Design review of a nanobody against an MPN domain protein

The target, an MPN domain-containing protein from an Actinomycetes bacterium: MTLRIRADIVTKILEQSRAEYPDECCGVILGPEGSDSAVELKPMINAAHSPTFYEFDSKDLLALYRELDEKSKEIVVVYHSHTETQAYPSRTDIAYASEPNAHYVLVSTRKEIAPETEFRSYRIIDGEVTEEPVEIITTP

The starting nanobody: EVQLVESGGGLVQAGGSLRLFCAASGFTFSKANLAWLRQAPGKRREWVALIQIREKKFYADSVKDRFTISRDNAKNTVSLQMNSLKPEDTAIYFCARLTSRPSRLWGQGTQVTVSS

This is the structural model for those sequences.
């Protein structure tokens, strides 16, 4: 599969990751249910407040699931940043990947590089990681 | 096929306690976030409690300090301990798997009735 994602969303994720450094940032991108269209960026608080781990705040997570239910949306992307390692899911990231239908996006802030070189997307299904291409698009 | 079966409901007097259970199958339970919801007659479905994979928990203000959500990954069950029950806790209670695609699967529910 390929993740299609707007350039402005990629820019906002990178801005978030730099602003929250040295902590990992995290969030989701929503879309209409069934669409696999990553259109609505929702930055989320990293409740771990950690440079090596992320965890969604439980209050924010409950509010998110209410919104999905009430407005017929889905989580298309789950993303987080790495601060000192490559954009590849850690053993812990794989163990806690609870959304097999989501695209798992990682960005690394370990060096000042263009988003397309350390902005990567993965499928994580039953502990198995498969990298997929990222197509950055400009259409709304 | 994902299945969630709630049990443990019943009639209880105000101030009493009740424990609900949810048996889950058809998915990797240990890698799922889980929740309890309730719906009283004529009211919207209300989110009651959430438990994440690492057992971090969140509760609606109306039940905080009275209800406790827990999970048993060995038995594929999530439970809700309800103490100090009030008549306004009367509802059908549902457990749910939290998922990125909200074709939400929850069971038939279990009735809890709290009498004055």
């Amino acid at each position: 599969m390929t993740l299609r994602i707007r350039a402005d969303i990629v820019t906002k994720i990178l801005e978030q990751s730099r602003a929250e450094y040295p902590d990992e940032c995290c969030g989701v991108i929503l879309g209409p249910e069934g669409s696999d269209s990553a259109v609505e960026l929702k930055p989320m608080i990293n409740a771990a407040h950690s440079p090596t781990f992320y965890e969604f705040d439980s209050k924010d997570l409950l509010a998110l699931y209410r919104e999905l239910d009430e407005k017929s949306k889905e989580i298309v992307v789950v993303y987080h940043s790495h601060t000192e390692t490559q954009a590849y899911p850690s053993r812990t990231d794989i163990a806690y990947a609870s959304e097999p239908n989501a695209h798992y996006v990682l960005v690394s802030t370990r060096k000042e590089i263009a988003p397309e070189t350390e902005f990567r997307s993965y499928r994580i299904i039953d502990g198995e990681v498969t990298e997929e291409p990222v197509e950055i698009i400009t259409t709304p | 096929e994902v299945q969630l079966v709630e049990s443990g409901g019943g009639l209880v007097q105000a101030g009493g306690s009740l424990r609900l259970f949810c048996a889950a199958s058809g998915f990797t339970f240990s890698k799922a976030n889980l929740a309890w919801l309730r719906q009283a007659p004529g009211k919207r479905r209300e989110w009651v409690a959430l438990i994440q994979i690492r057992e971090k928990k969140f509760y609606a203000d109306s039940v905080k300090d009275r209800f406790t959500i827990s999970r048993d990954n060995a038995k594929n069950t999530v439970s809700l301990q309800m103490n100090s029950l009030k008549p306004e806790d009367t509802a059908i209670y549902f457990c749910a798997r939290l998922t990125s695609r909200p074709s939400r699967l929850w069971g038939q529910g279990t009735q809890v009735t709290v009498s004055s």

The site centred on a target helix carrying S58, K59, L61, L62, Y65 and R66. The binder's framework W47 and CDR2 residues L50 and F58 lay against it, while its Q52 hydrogen-bonded to target S58 and the backbone of target F56. CDR2 also reached target F53 and Y96, and CDR3 met the target strand at E74 and I75 and the loop at E99. Numbering is sequential along each chain and follows no antibody scheme. All structures and effects on binding were computed, and none was measured.

The first candidate was K31R, and with it the binder was predicted to hold the target much more tightly. In CDR1, the lysine had only grazed the target around A95. Arginine hydrogen-bonded to the backbone of target I94 and lay against target D126, probably helped by its broad, charged tip, while CDR3 adjusted its contacts. This became the parent sequence.

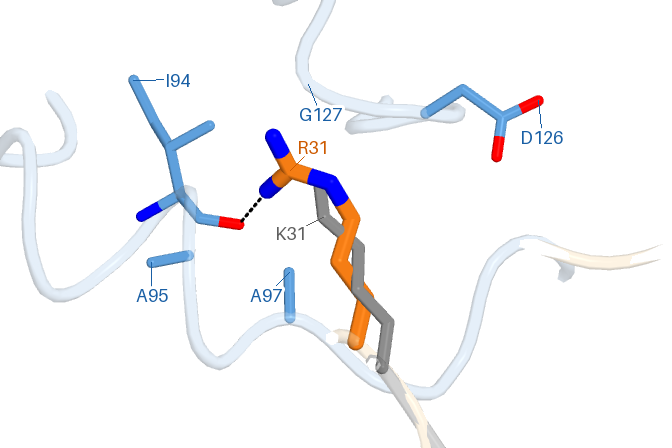
K31R is shown near target I94, A95 and D126, with the old side chain gray, the new one orange and target residues blue. Only one of the repeated predictions is pictured each time, with dashes for its possible hydrogen bonds; the text goes by what most predictions agree on, which may be fewer bonds.

Modelling suggested that R31A, L98I and T99M together greatly hindered recognition. Alanine touched target Y96 and S98 but gave up the arginine's bond to I94. In CDR3, isoleucine kept contact with target Y65 without the earlier backbone hydrogen bond, and methionine traded a hydrogen bond to target E99 for packing on F56, L61 and I75. The added nonpolar contact apparently did not repay the lost polar ones, and the parent sequence stayed.

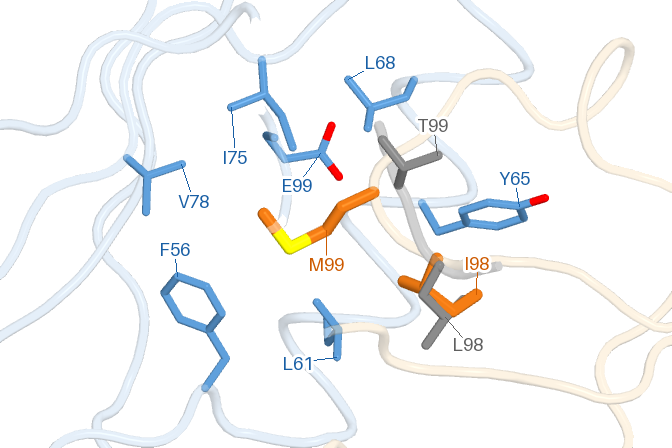
T99M and L98I are shown near target L61, Y65, I75 and E99, with the old binder laid onto the new pose.

For R54Y, S100V and R101Y, predicted binding was far weaker than that of the parent sequence. The edits removed the arginines' salt bridges to target E55 and E74, along with the serine hydroxyl near target I75 and E99. No reliable pose emerged, so the cause could not be traced and the candidate was dropped.

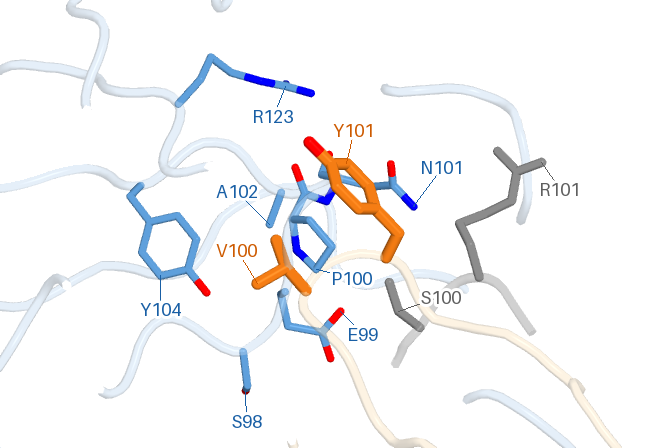
R101Y and S100V are shown near target E99, P100 and N101, with the variant laid onto the earlier pose.

Relative to the parent sequence, Q52L, K56G and R101K made the modelled interaction much weaker. Leucine still touched target L61 but could not make the glutamine's hydrogen bonds to target F56 and S58. Glycine lost the salt bridge to target E55, and lysine, though still positive, left target E74 for N101. Polar contacts thus went at separate places, and none of the edits was kept.

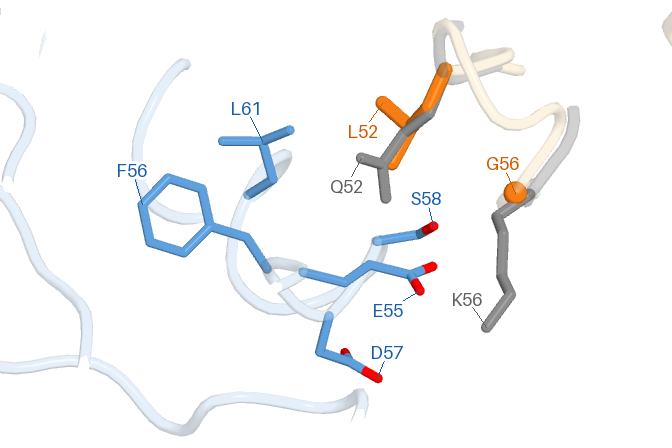
Q52L and K56G are shown beside target E55, F56, S58 and L61.

With T28S, N33L and Q52W in place, the binder was expected to bind far more loosely. In CDR1, T28 and N33 had hydrogen-bonded to target D126 and S98. None of the new side chains held a steady contact, and the binder shifted. Tryptophan may have been too bulky for the glutamine's place, though the other edits could have contributed. The parent sequence was unchanged.

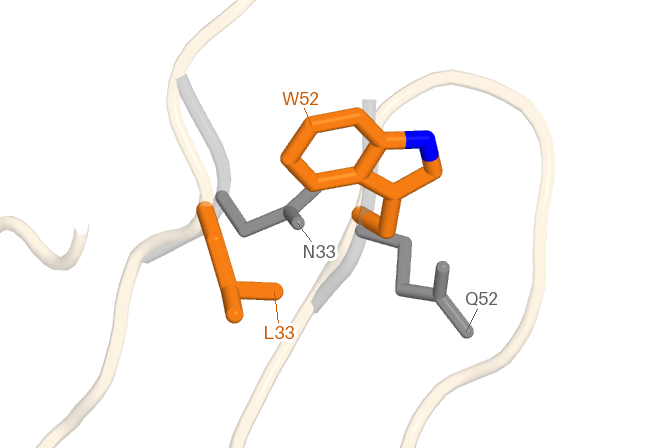
Q52W and N33L are shown with the old binder laid onto the new pose and no target residue close enough to draw.

The model indicated that A32Y, F58Y and S100A enhanced recognition. Where alanine had only brushed target S98, the binder's Y32 packed against it and hydrogen-bonded to its backbone. Its Y58 covered the same helix residues as the phenylalanine had. A100 lacked the serine hydroxyl but paired backbone to backbone with target I75, much as neighbouring strands do. The binder's W47 also gained a hydrogen bond to target D69, while its R31 lost the bond to target I94. Credit could not be divided among the edits, and all entered the parent sequence.

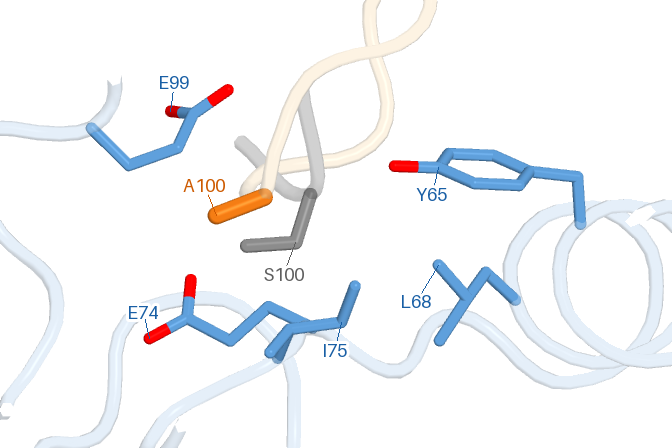
S100A is shown beside target E74, I75 and E99.

The candidate combining R54Q, Y58W and L98I had much weaker computed binding. Glutamine kept only packing on target Y96, losing the arginine's hydrogen bond there and its reach to F53 and E55. Tryptophan extended to target R66, and isoleucine stayed on target Y65. Elsewhere, the binder's Y32 left target S98 and its R45 lost a salt bridge to target D69, suggesting a disturbance beyond the edited positions. It was set aside.

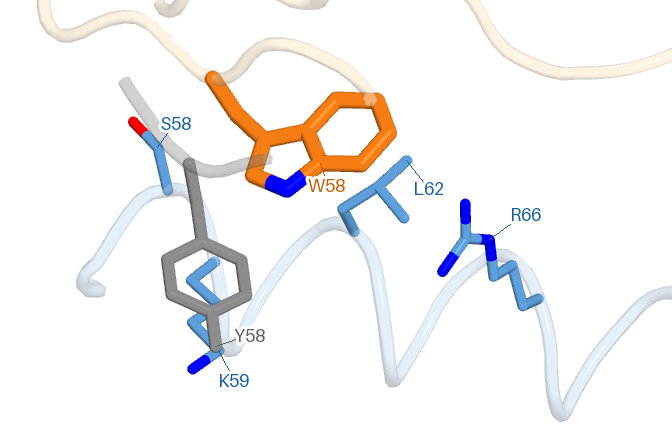
Y58W is shown against target S58, K59, L62 and R66.

K56Y, T99S and R101L weakened the predicted interaction greatly. Tyrosine and leucine still touched target E55 and E74, respectively, but could not form salt bridges with them. Serine lost the threonine's backbone hydrogen bond to target Y65, and the framework's hold on target D69 loosened. The combined loss was a plausible cause, and the parent sequence was retained.

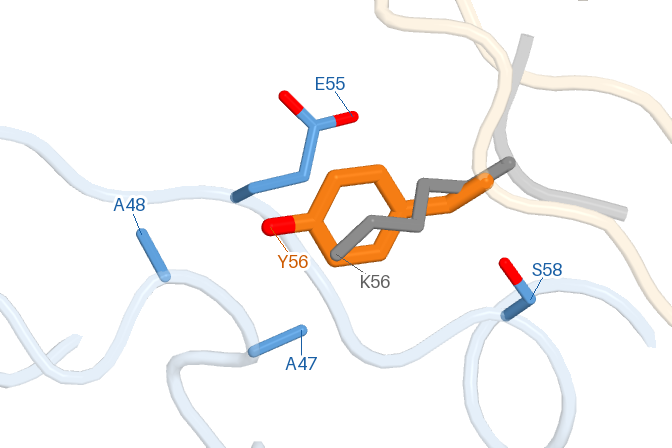
K56Y is shown near target A47, A48 and E55.

Once Q52L, R54Y and Y58T were introduced, the binder was modelled as binding much more loosely. Leucine again forfeited the hydrogen bonds to target F56 and S58. Tyrosine packed on target E55 and Y96 without the arginine's hydrogen bond, while threonine preserved the contacts along the helix. The binder's Y32 and T99 also lost their hydrogen bonds to the target. The edits were discarded.

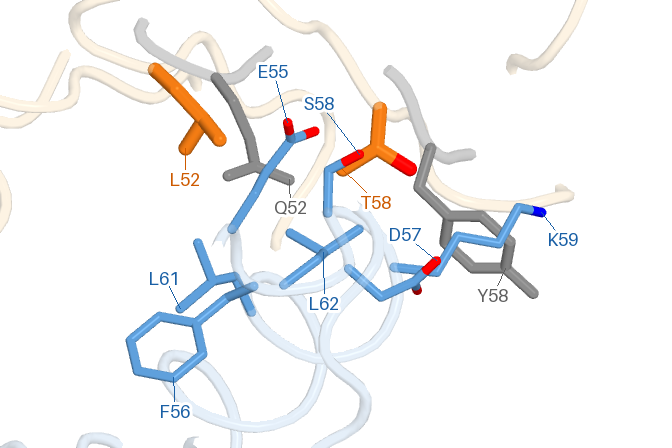
Y58T and Q52L are shown near target F56, S58, K59, L61 and L62.

Predictions suggested that P102E alone severely hindered recognition. The CDR3 proline had nestled against target E33, L68, K73 and E74, whereas glutamate made only faint contact with target N101. The binder's Y32 and T99 lost hydrogen bonds too. A negative charge probably suited neither the leucine nor the glutamates around this spot, and proline stayed.

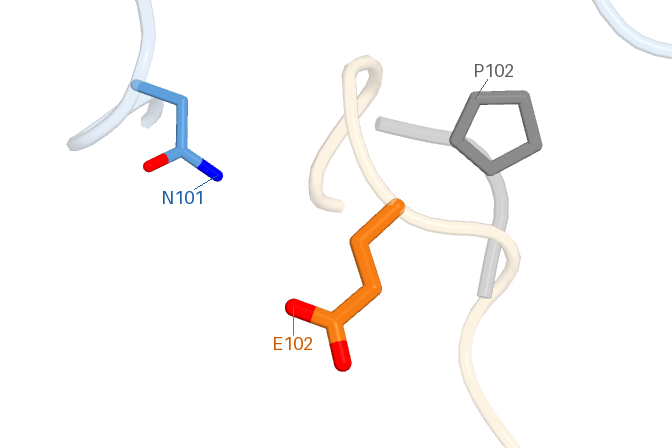
P102E is shown near target N101, with the old binder laid onto the new pose.

For R31L, K56R and Y58D, predicted binding was stronger than that of the parent sequence. The binder's R31 had by now become a marginal contact, and leucine instead packed on target Y96. R56 kept the salt bridge to target E55 and added a hydrogen bond to the backbone of target A47. Aspartate retained the helix contacts, where its charge may have suited target K59, although no salt bridge appeared. The binder's K57 also gained a backbone hydrogen bond to target S58. The edits were carried forward together, their separate shares unknown.

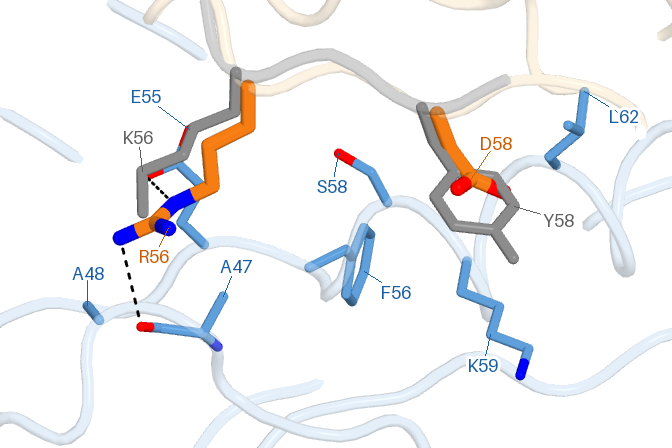
K56R and Y58D are shown near target A47, E55, S58, K59 and L62.

Y59F left the modelled interaction about as strong as before. Either ring merely skimmed target L62, so the hydroxyl seemed to contribute little. The parent sequence kept its tyrosine.

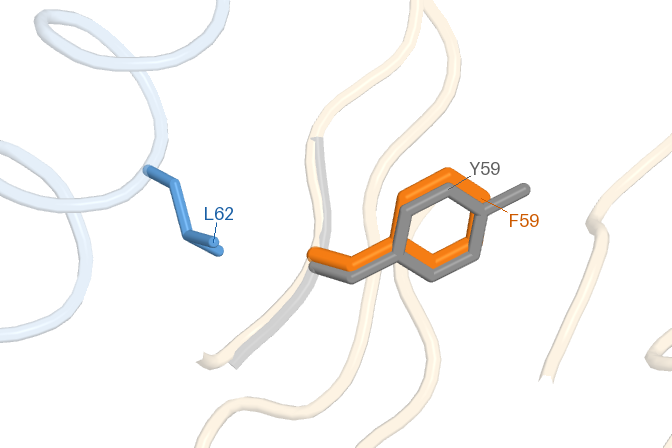
Y59F is shown beside target L62.

With R56G, K57A and Y59D, the binder was predicted to bind more loosely. Glycine lost the arginine's bonds to target A47 and E55, alanine lost the backbone bond to target S58, and the new aspartate hardly reached the target. The binder's unedited D58 also came away from the helix. This stretch of CDR2 seemed to have lifted as a whole, and the candidate was not kept.

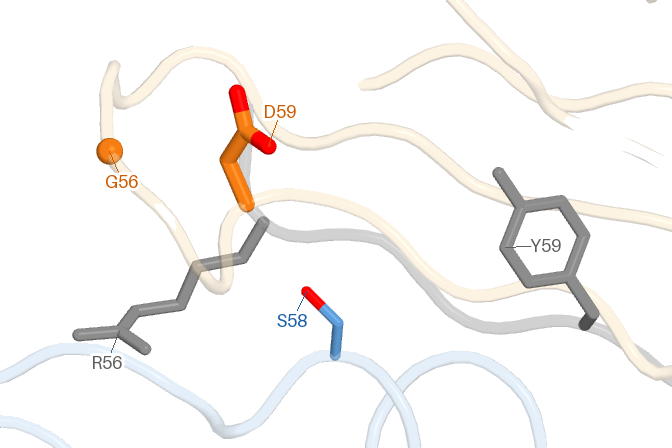
R56G and Y59D are shown near target S58, with the old binder laid onto the new pose.

The model suggested that L31F, R56Q and L98P hindered recognition. Phenylalanine lay on target D126 instead of Y96, and the neighbouring binder Y32 lost its hold on target S98. Glutamine offered target E55 a neutral hydrogen bond in place of a salt bridge. Proline still touched target Y65, though it may have constrained the CDR3 backbone. The parent sequence stood.

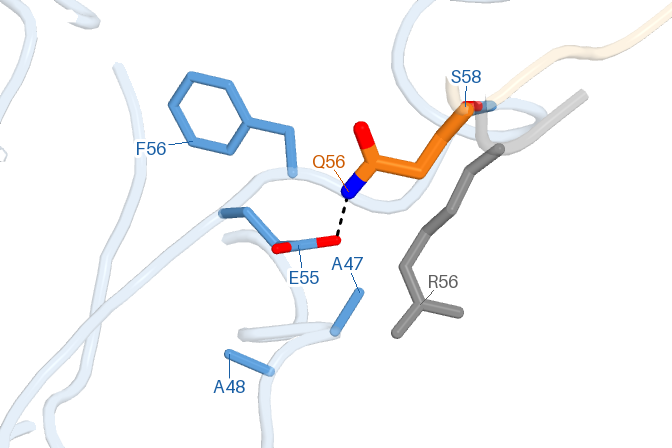
R56Q is shown near target A47, E55 and S58.

The Q52E, D58H and A100G candidate had far weaker computed binding. Glutamate lost the glutamine's hydrogen bonds and put a negative charge close to target E55, which was probably repulsive. Histidine no longer reached target L62. Glycine kept the backbone bonds to target I75 and E99 but not the packing of alanine's methyl group. The pose shifted, and the edits were dropped.

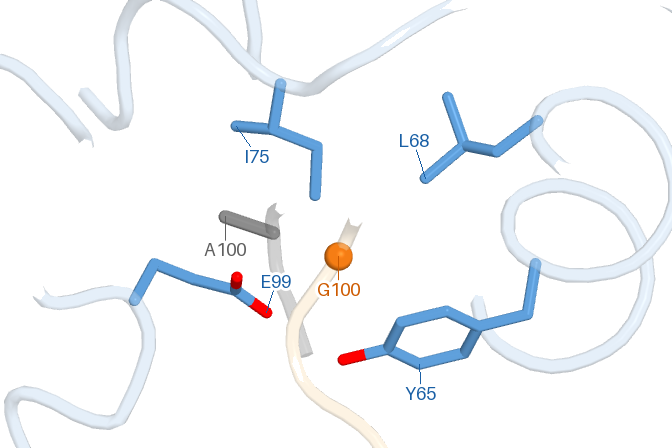
A100G is shown near target L68, I75 and E99.

Relative to the parent sequence, P102L made the predicted interaction neither stronger nor weaker. Leucine kept the contact with target L68 and exchanged target E74 for Y65 and D69. Taken with P102E, this implied that nonpolar character mattered more than the proline ring. Proline was retained.

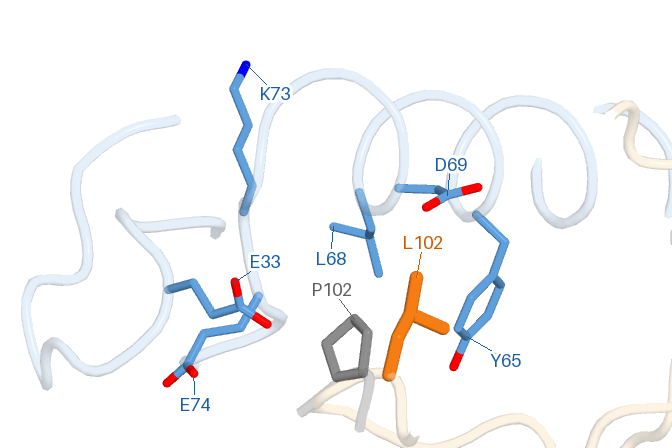
P102L is shown near target Y65, L68, D69 and E74.

With L31M, N33S and R54W, the binder was expected to bind much as before. Methionine stayed on target Y96 and also reached S98, and serine, like asparagine, only brushed target L61. Tryptophan covered target F53, E55 and Y96, so broad packing may have stood in for the arginine's hydrogen bond. The parent sequence did not change.

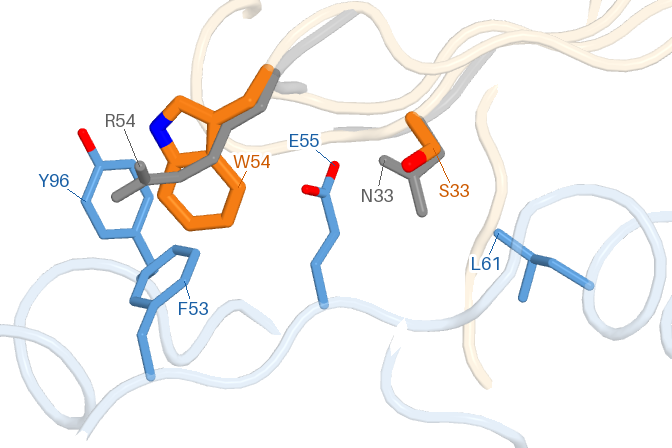
R54W and N33S are shown near target F53, E55, L61 and Y96.

Modelling indicated that N33K, R56G and R101S had little net effect on recognition. Lysine packed on target L61, glycine gave up the bonds to target A47 and E55, and serine replaced the salt bridge to target E74 with a hydrogen bond. The contacts did not fully explain this tolerance, but neither salt bridge appeared indispensable in this combination. The edits were not carried forward.

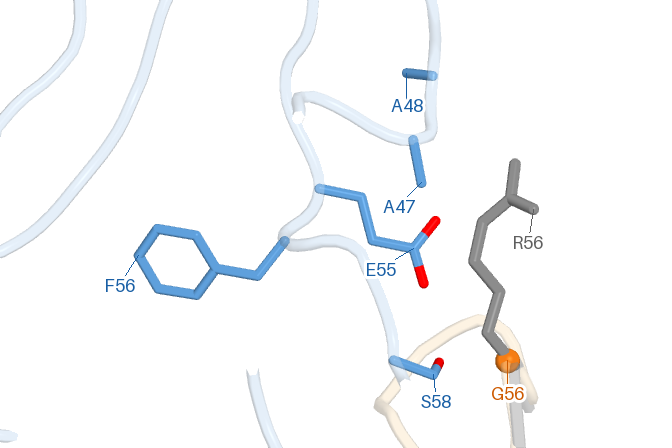
R56G is shown near target A47, E55 and S58.

The best design overall was the parent sequence established by R31L, K56R and Y58D: EVQLVESGGGLVQAGGSLRLFCAASGFTFSLYNLAWLRQAPGKRREWVALIQIRERKDYADSVKDRFTISRDNAKNTVSLQMNSLKPEDTAIYFCARLTARPSRLWGQGTQVTVSS

It differed from the start by K31L, A32Y, K56R, F58D and S100A. Its interface was modelled with confidence, and its predicted binding was far stronger.

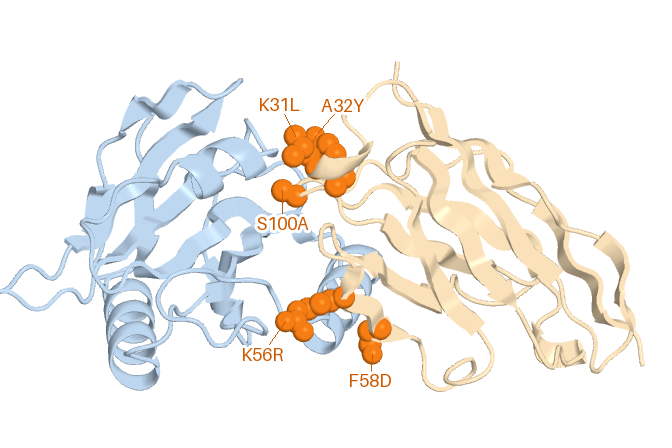
The final complex is shown with the target pale blue, the binder pale orange and side chains that differ from the start as orange spheres.

The predictions favored a binder that covered the target's L61, L62 and Y65 with its own W47, L50 and L98, and met target D69 with its R45 and W47. They favored glutamine at binder position 52, bonding to target F56 and S58. Every candidate with leucine, tryptophan or glutamate there fared far worse, although each carried other edits. In CDR1, the preferred pairing was leucine or methionine at 31 against target Y96 and tyrosine at 32 against target S98. Arginine at 31 had helped greatly while A32 was its neighbour.

Elsewhere in the binder, the predictions favored arginine or tryptophan over target F53 at position 54 and accepted either an aromatic ring or aspartate at 58. Arginines at 56 and 101 complemented target E55 and E74 but could be spared in one combination. CDR3 did best with L98 and T99 left in place, a small alanine at 100 whose backbone paired with target I75, and a nonpolar proline or leucine at 102 against target L68. The clearest thing to avoid was negative charge at binder position 102, with weaker evidence against it at 52 and against trading hydrogen bonds to the target's backbone for extra bulk.